Q: A lone cysteine sits in a loop of this site, near a helix rich in lysines. The target is a bacterial DUF2200 domain-containing protein, and the design is a 67-residue minibinder.

The target sequence is: MIEHKIFTMNFANIYSLYIKKITKKGRTIDELHDLIYWLTGFDGASLDEILKKQVSFRDFFHIAPALNPERHKIKGSICGIKIESISDPLMKEIRYLDKIVDDLAKGKTLERIKTRL

The starting binder is: MDFEKIFKKEFPEHYKLKLELKKIAKRKGKSEDDFHDLYQDIDFAALYGIKFSEKEIKEYKEKGEKI

Computed backbone of the complex, before any changes:
């Protein structure tokens, strides 16, 4: 099986891209963190520790304290690919995160993002 | 290691397209902020493992020319 390059990349680098993406659209780091906490069960201290340890994106999801079961309701497309069509479980977890970050950057409220309404 | 150096090494075709768009931006007198959305789309496409066809590359350059 071919491993996607993003699985072994340092999550802190991707996190920095997320910050740039949402702050350029006038959203705050606190809002990004709220979504990360909601999705993964991390909190401020544990997320900070993960960023300092420079864990891979794979390890980020492996370490996540409580992946939110509501994440399976996240649907739609990122870069022309429907999340529903993704078969690789880790890629799917990554795309759930990517989608809610994209929603934040596009101006959706935290409530709409979390309720999928 | 600098993320740009990692990106150039891991995603050379996407990096090449970004350089071509940066040349377009410079020629048109546009800032990095003016092209931000295009650069971001390319960055995330690379991270997702999406490779661009020649048609898609032309479409990105055309979008850049219209900014």
């Amino acid at each position: 099986m071919i491993e996607h390059k993003i699985f072994t990349m340092n999550f802190a680098n991707i996190y920095s891209l997320y910050i740039k993406k949402i702050t350029k659209k006038g959203r705050t780091i606190d809002e990004l963190h709220d979504l990360i906490y909601w999705l993964t069960g991390f909190d401020g201290a544990s997320l900070d520790e993960i960023l300092k340890k420079q864990v891979s994106f794979r390890d980020f999801f492996h370490i996540a304290p409580a992946l939110n079961p509501e994440r399976h309701k996240i649907k739609g497309s990122i870069c022309g690919i429907k999340i529903e069509s993704i078969s690789d479980p880790l890629m799917k977890e990554i795309r759930y995160l990517d989608k809610i970050v994209d929603d934040l950057a596009k101006g959706k409220t935290l409530e709409r993002i979390k309720t999928r309404l | 290691m600098d993320f740009e150096k990692i990106f150039k090494k891991e995603f050379p075709e996407h990096y090449k397209l970004k350089l071509e768009l940066k040349k377009i931006a410079k020629r048109k007198g546009k800032s990095e902020d003016d092209f931000h959305d295009l650069y971001q789309d390319i960055d995330f496409a690379a991270l997702y493992g999406i490779k661009f066809s020649e048609k898609e590359i032309k479409e990105y350059k055309e979008k850049g020319e219209k900014i």

How do the two meet?

A: Every structure and shift in binding described here comes from computation, with none of it measured. Most contacts come from the binder's third helix. Its D33 and D37 form salt bridges with target K24 and K25, while its H36, Q40 and F44 lie along the same target helix. Binder L47 rests against target I6, M9 and I14, and binder Y48 and I50 reach the loop holding the cysteine, C79. Earlier in the chain, binder F3 meets target N13 and L17, and binder E10 and F11 sit by target K5. Each step alters the best binder so far, the incumbent, and is judged against it.

Q: What does E10N+H36F+Q40M do in the first step?

A: It is predicted to boost binding, and it becomes the incumbent. Binder H36 reaches only target K24, whereas F36 also lies against K20 and K21. Binder M40 keeps glutamine's contact with target K21 and adds L17 and K20. Lysine has a long hydrocarbon stem, which plausibly suits these nonpolar side chains. Binder N10 gives up the salt bridge to target K5 but keeps the backbone hydrogen bond. The three changes share the credit.

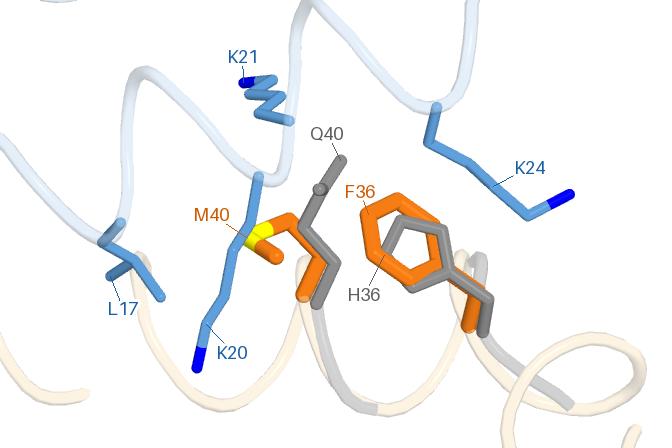
H36F and Q40M beside target L17, K20, K21 and K24, with old side chains in gray, new ones in orange and target residues in blue. Each close-up shows one of several predicted models, with close polar atoms joined by dashes; the text goes by what most predictions agree on, which may be fewer bonds.

Q: How about L47I, in the third helix?

A: Predicted affinity is about level, so L47 stays. Isoleucine keeps the contact with target I6 but lets go of M9 and I14. The contacts do not explain why that costs so little.

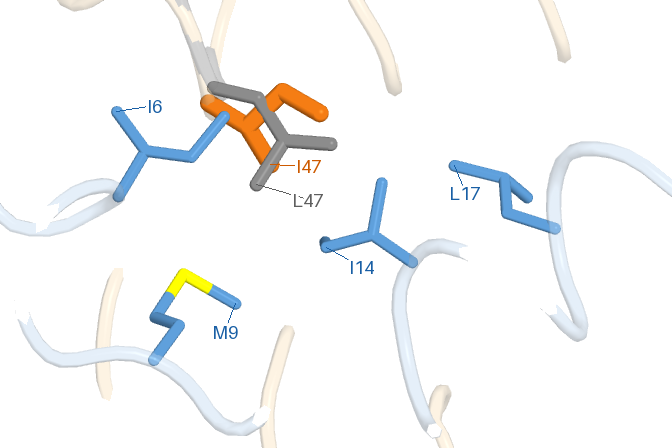
L47I with target I6, M9, I14 and L17.

Q: What comes of F11Y+D33W+F36I?

A: Predicted affinity falls sharply, and the incumbent stands. Beforehand, F11 in a binder loop touches target K5 and M9, while binder D33 and F36 both meet target K24. The variant cannot be placed reliably on the target, so its contacts are unknown. The added hydroxyl, the bulky tryptophan or the lost ring could each be responsible.

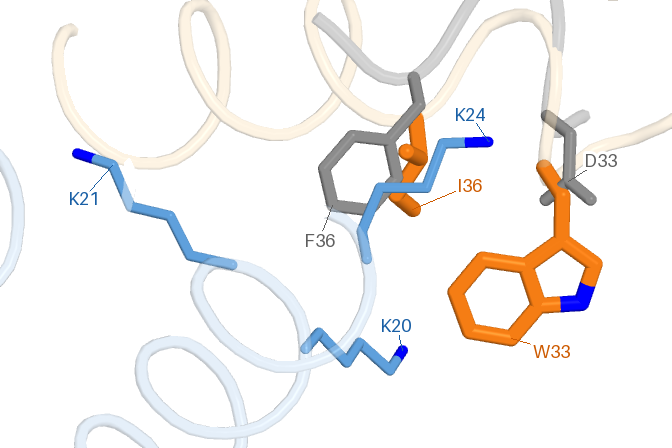
F36I and D33W near target K20, K21 and K24.

Q: And Y48M+I50S?

A: Computed binding hardly moves, and neither change is kept. Like the tyrosine, binder M48 nestles against target I78, C79, R95 and D98, though it trades the hydrogen bond to D98 for a backbone one to R95. Binder S50 only grazes target C79, where isoleucine lies against both C79 and I81. This suggests that a long nonpolar side chain can stand in for the ring, and that binder I50 is not essential.

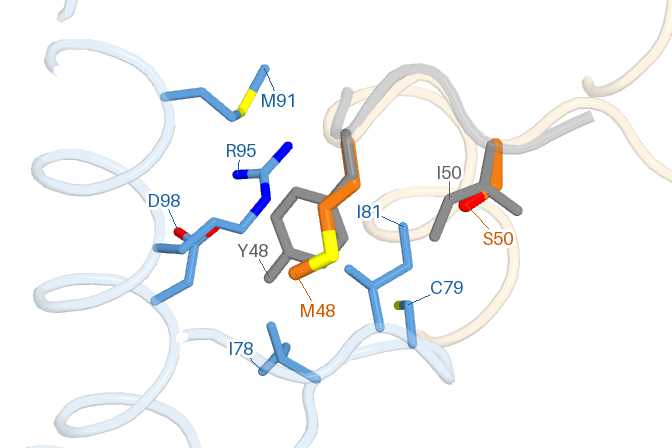
Y48M and I50S among target I78, C79, I81, R95 and D98.

Q: What happens with A45K alone?

A: Predicted affinity rises, and K45 joins the incumbent. Alanine at this third-helix position scarcely reaches target C79, but lysine settles against it. With a single change the credit is clear. The likely reason is the longer stem, though the added charge may also matter.

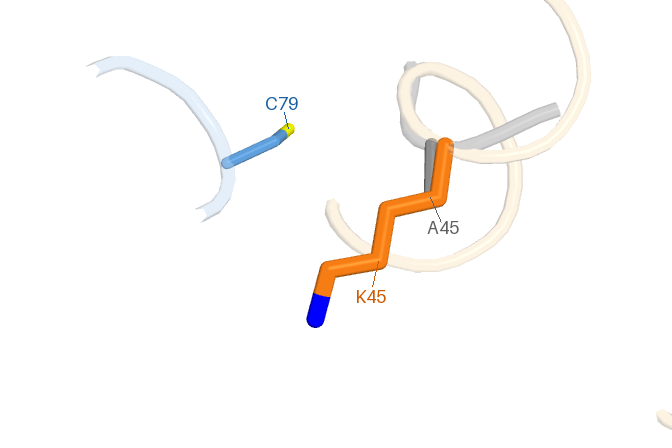
A45K next to target C79.

Q: Where does M1R+F3A+L47F lead?

A: It is computed to be strongly unfavorable and is dropped. Binder F3 covers target N13 and L17, while A3 holds no lasting contact. Binder R1 also loses methionine's faint touch on target N13. At binder position 47, phenylalanine keeps target M9 but exchanges I6 and I14 for L17. Removing the ring from the first helix is a plausible cause, but it cannot be separated from the other changes.

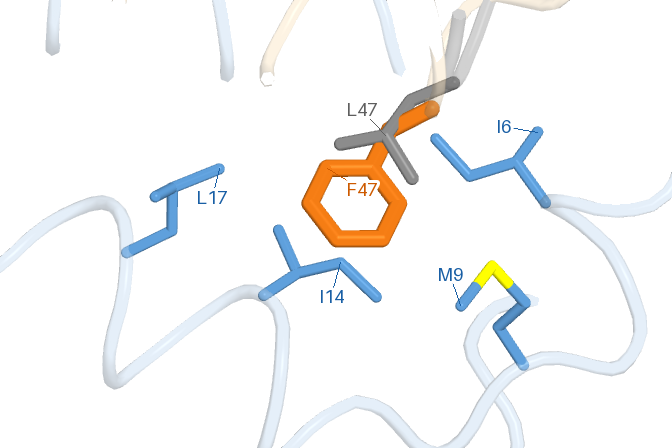
L47F with target I6, M9, I14 and L17.

Q: What is the result of F3Y+N10D?

A: Predicted affinity is essentially unchanged, and so the incumbent remains. Binder Y3 adds target M9 to N13 and L17, and binder D10 meets target K5 as asparagine does, backbone hydrogen bond included. Elsewhere, binder M40 slips off target L17 and K20, so gains and losses may cancel.

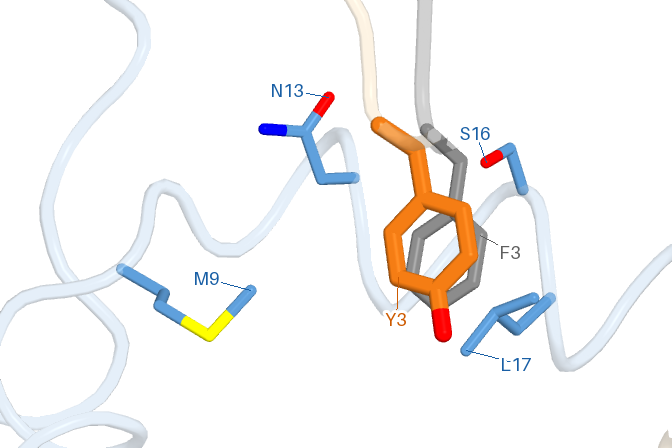
F3Y beside target M9, N13, S16 and L17.

Q: How does F44L+Y48S fare?

A: The pair is predicted to diminish binding greatly and is set aside. In the incumbent, F44 lies against target L17, Y18 and K21, and binder Y48 spans target I78, C79, R95 and D98. No trustworthy bound arrangement emerges for the variant. Shrinking two rings on neighboring helical turns probably removes too much packing surface.

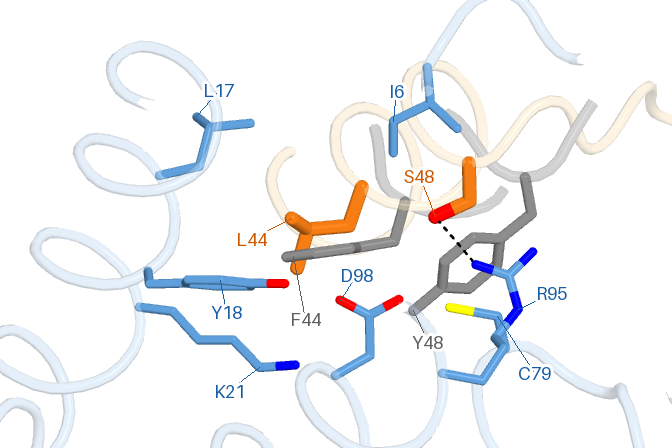
Y48S and F44L with target L17, Y18, K21, C79, R95 and D98.

Q: What about F11M+F36L?

A: Predicted affinity is much lower, so both phenylalanines stay. Binder M11 fails to hold target K5 and M9, and binder L36 retains only target K24. The backbone hydrogen bond from binder N10 to target K5 disappears too, and binder D33 and M40 lose some packing. New contacts from binder F3 and Y48 evidently do not compensate. Either missing ring could account for the loss.

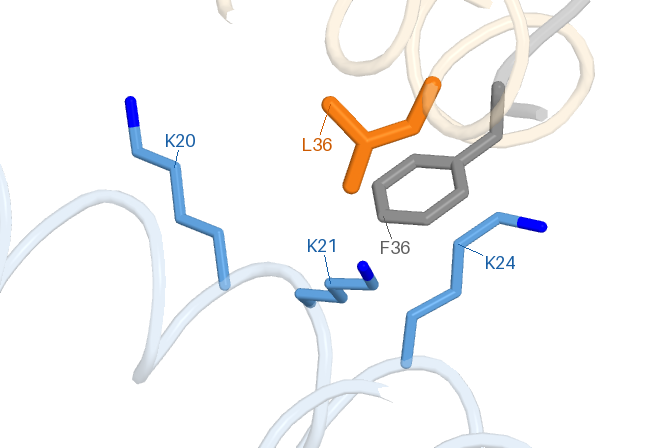
F36L alongside target K20, K21 and K24.

Q: Suppose the changes are E4Y+M40Q?

A: Predicted affinity falls steeply, and they are discarded. Binder position 4 has no stable contact as either residue. Restoring glutamine at 40 keeps target K21 but forfeits L17 and K20. Binder N10 loses its hydrogen bond as well, although binder I50 gains target C79. The pattern points to methionine's nonpolar reach, without ruling out an indirect effect of E4Y.

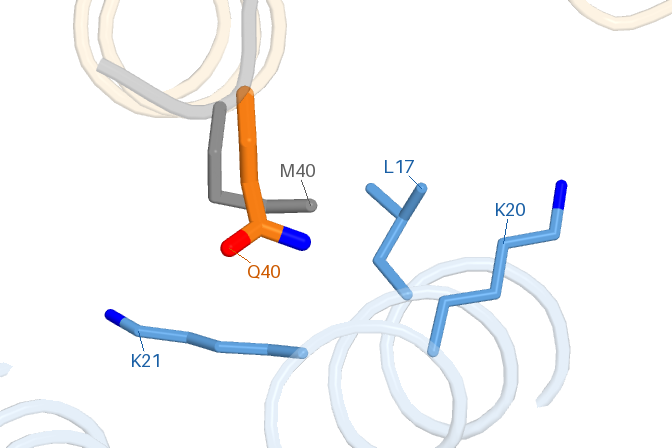
M40Q near target L17, K20 and K21.

Q: And F11M+F36L+M40L together?

A: That is computed to be unfavorable, and the incumbent holds. Again binder M11 comes away from the target, L36 keeps only target K24, and binder N10 loses its hydrogen bond. Binder L40, however, covers target L17, K20 and K21, as the incumbent's methionine does. The setback is smaller than with F11M+F36L, which suggests leucine is acceptable at 40, at least in this company.

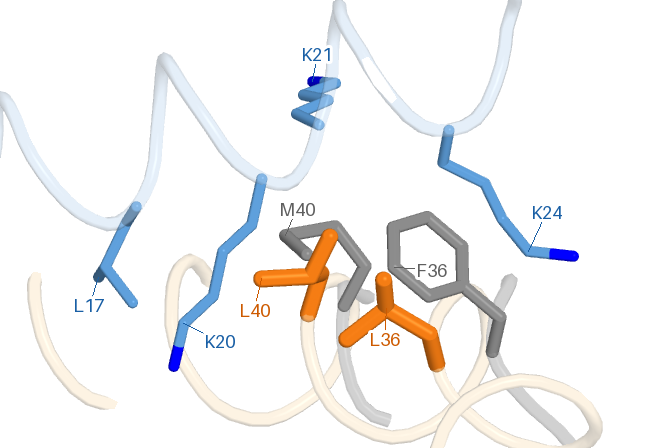
M40L and F36L with target L17, K20, K21 and K24.

Q: What does D41N+Y48F+I50G give?

A: Lower predicted affinity, so none of it carries forward. Without the hydroxyl, binder F48 makes no hydrogen bond to target D98. It stays against R95 and D98 but leaves I78 and C79 for the target's I6, M91 and I94. Binder N41 and K45 lose touch with target C79, and binder G50 with target I81. A general retreat from the cysteine loop may be the cause.

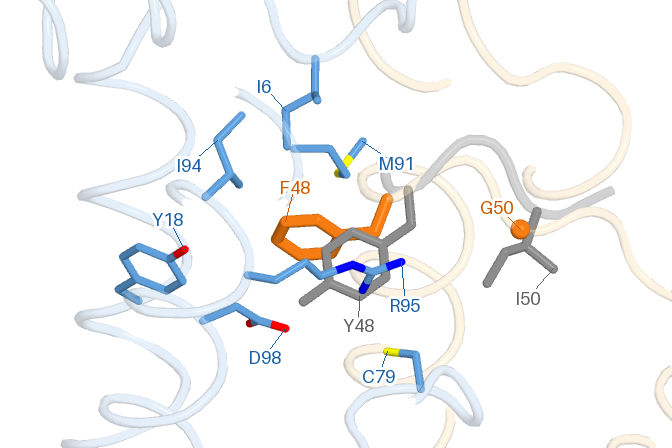
Y48F and I50G among target I6, C79, M91, I94, R95 and D98.

Q: What is the effect of F11D by itself?

A: It is predicted to diminish binding severely, and F11 is retained. Aspartate keeps neither of the ring's contacts with target K5 and M9, and binder Y48 shifts from target I78 toward target H4 and I6. An acid might look like a natural partner for the lysine, but no steady pairing forms. This spot seems to need a broad nonpolar surface.

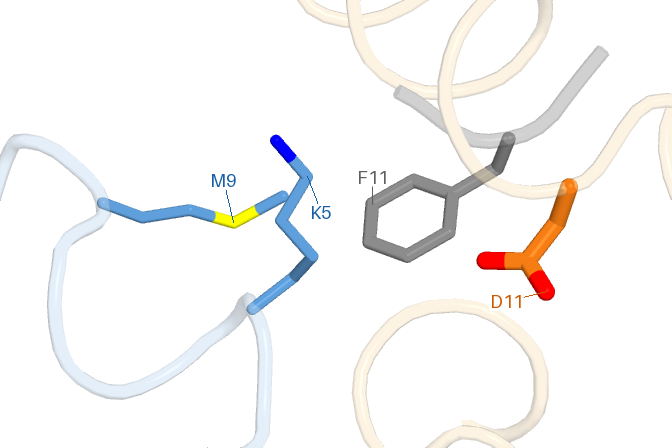
F11D beside target K5 and M9.

Q: How does I6K+M40F turn out?

A: Predicted affinity is far lower, and both changes are left behind. In the incumbent, binder I6 leans on target N13, and M40 on target L17, K20 and K21. The variant's placement is too uncertain to read contacts from. A rigid ring may not fit where methionine does, or the new lysine may be unwelcome near an already positive surface.

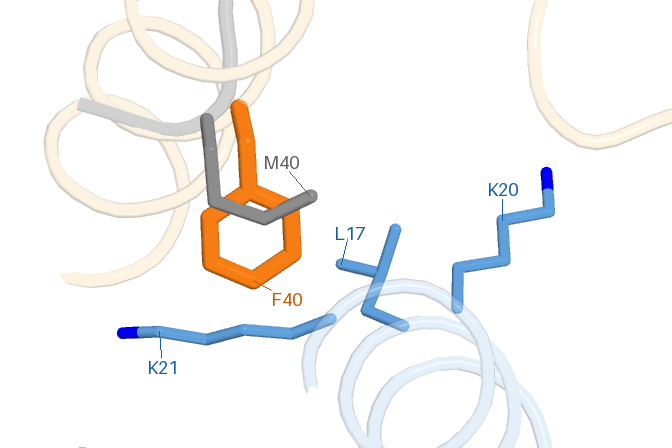
M40F with target L17, K20 and K21.

Q: What about F11W?

A: It is computed to be roughly neutral, so the incumbent keeps F11. Tryptophan covers target K5 and M9 just as phenylalanine does, and binder F3 picks up target M9. Set beside F11D, this supports the idea that a large, mostly nonpolar ring suits the position, with no evident reward for extra size.

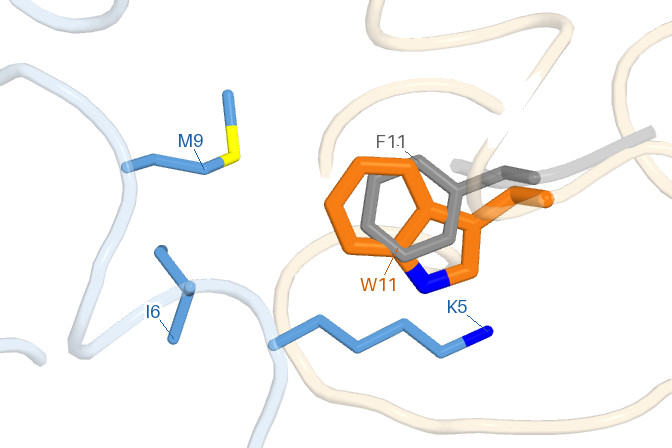
F11W near target K5, I6 and M9.

Q: And F11H+D33S?

A: Predicted affinity falls a long way, and the step is not adopted. It replaces the binder's ring against target K5 and M9 and its aspartate against target K24, and yields no dependable model of the complex. Histidine is smaller and more polar than phenylalanine, which could explain it, but D33S may contribute.

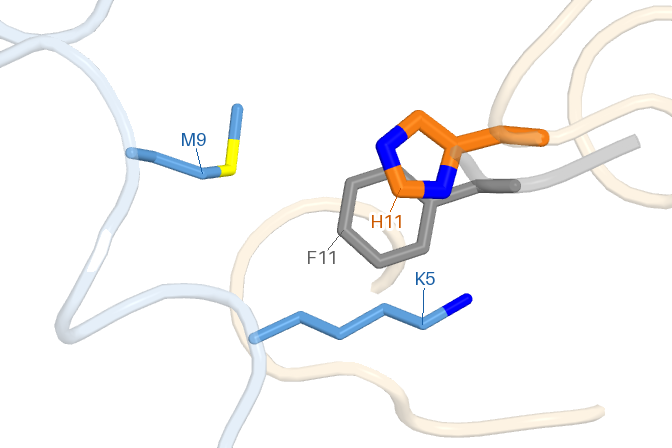
F11H next to target K5 and M9.

Q: What follows from F3W+Y39M?

A: Predicted affinity is higher, and both changes enter the incumbent. Binder W3 keeps target L17 and trades N13 for the hydrophobic M9 and I14, while binder N10 loses its packing against target K5. Binder position 39 makes no persistent contact before or after. The larger ring on a nonpolar patch is the likelier explanation, although Y39M could act through the binder's own fold.

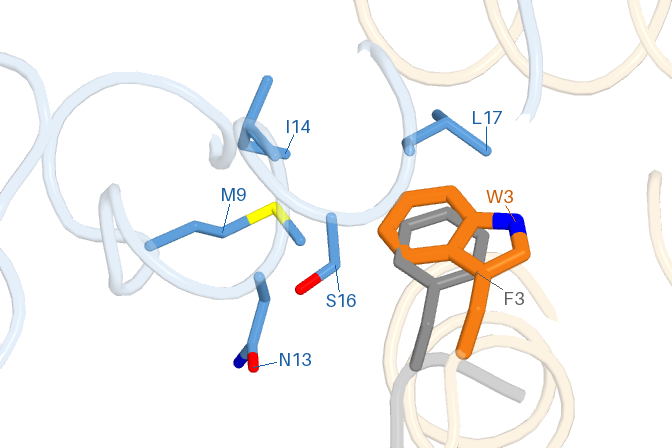
F3W with target M9, N13, I14, S16 and L17.

Q: How does I6A+F44Y compare?

A: It is computed to be favorable and becomes the incumbent. Binder A6 still touches target N13, and binder Y44 keeps target L17, K21 and D98 while losing Y18. Those local contacts do not explain the gain. Elsewhere, binder W3 picks up target N13, binder E4 forms a salt bridge with target K20, and binder N10 meets target M9. Binder D33 loses its salt bridge to target K24, and binder I50 leaves target I81. The first helix may be settling differently, but neither change can be credited alone.

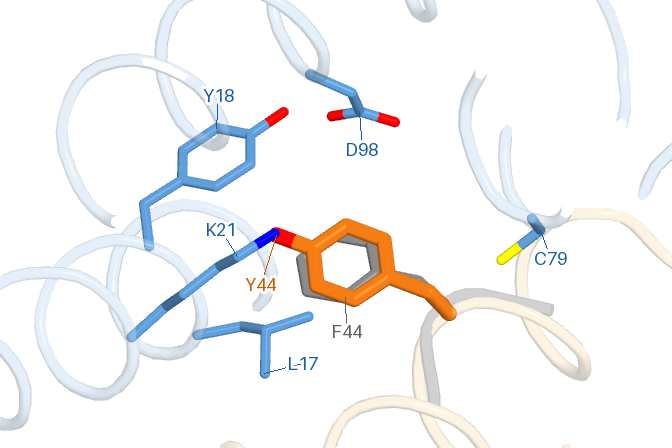
F44Y among target L17, Y18, K21, C79 and D98.

Q: Where does that leave the design?

A: This incumbent is the best overall, with predicted affinity far higher than at the start and a confidently modelled interface. It carries F3W+I6A+E10N+H36F+Y39M+Q40M+F44Y+A45K.

Its sequence is: MDWEKAFKKNFPEHYKLKLELKKIAKRKGKSEDDFFDLMMDIDYKALYGIKFSEKEIKEYKEKGEKI

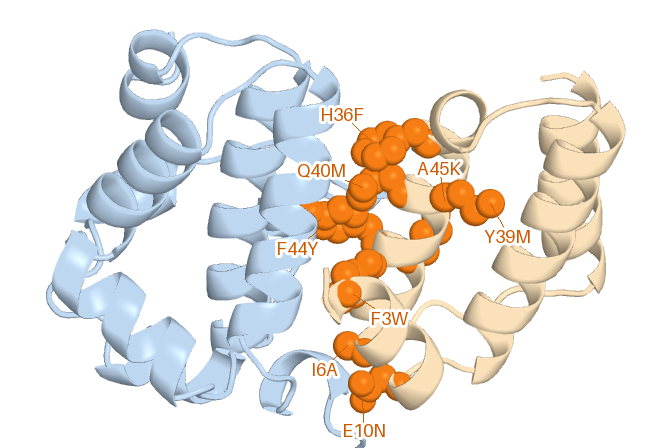
The whole final complex, with the target in pale blue, the binder in pale orange and side chains that differ from the start as orange spheres.

Q: What does this target want from a binder?

A: The predictions favor broad nonpolar contact, even across the target's lysines. That means tryptophan at binder position 3, over target M9, I14 and L17, and phenylalanine or tryptophan at binder 11, against target K5 and M9. Along target K20, K21 and K24, they favor phenylalanine at binder 36 and a flexible nonpolar residue such as methionine at 40. Binder E4 and D37 add salt bridges to target K20 and K25.

Further along the binder, they favor an aromatic ring at 44, leucine or isoleucine at 47, and continued contact with the target's C79 loop, through lysine at 45 and tyrosine or methionine at 48.

The clearest thing to avoid is aspartate at binder 11. Other warnings come from combined changes and are less certain: tyrosine, histidine or methionine at 11, alanine at 3, leucine or isoleucine at 36, glutamine or phenylalanine at 40, and shrinking 44 and 48 together.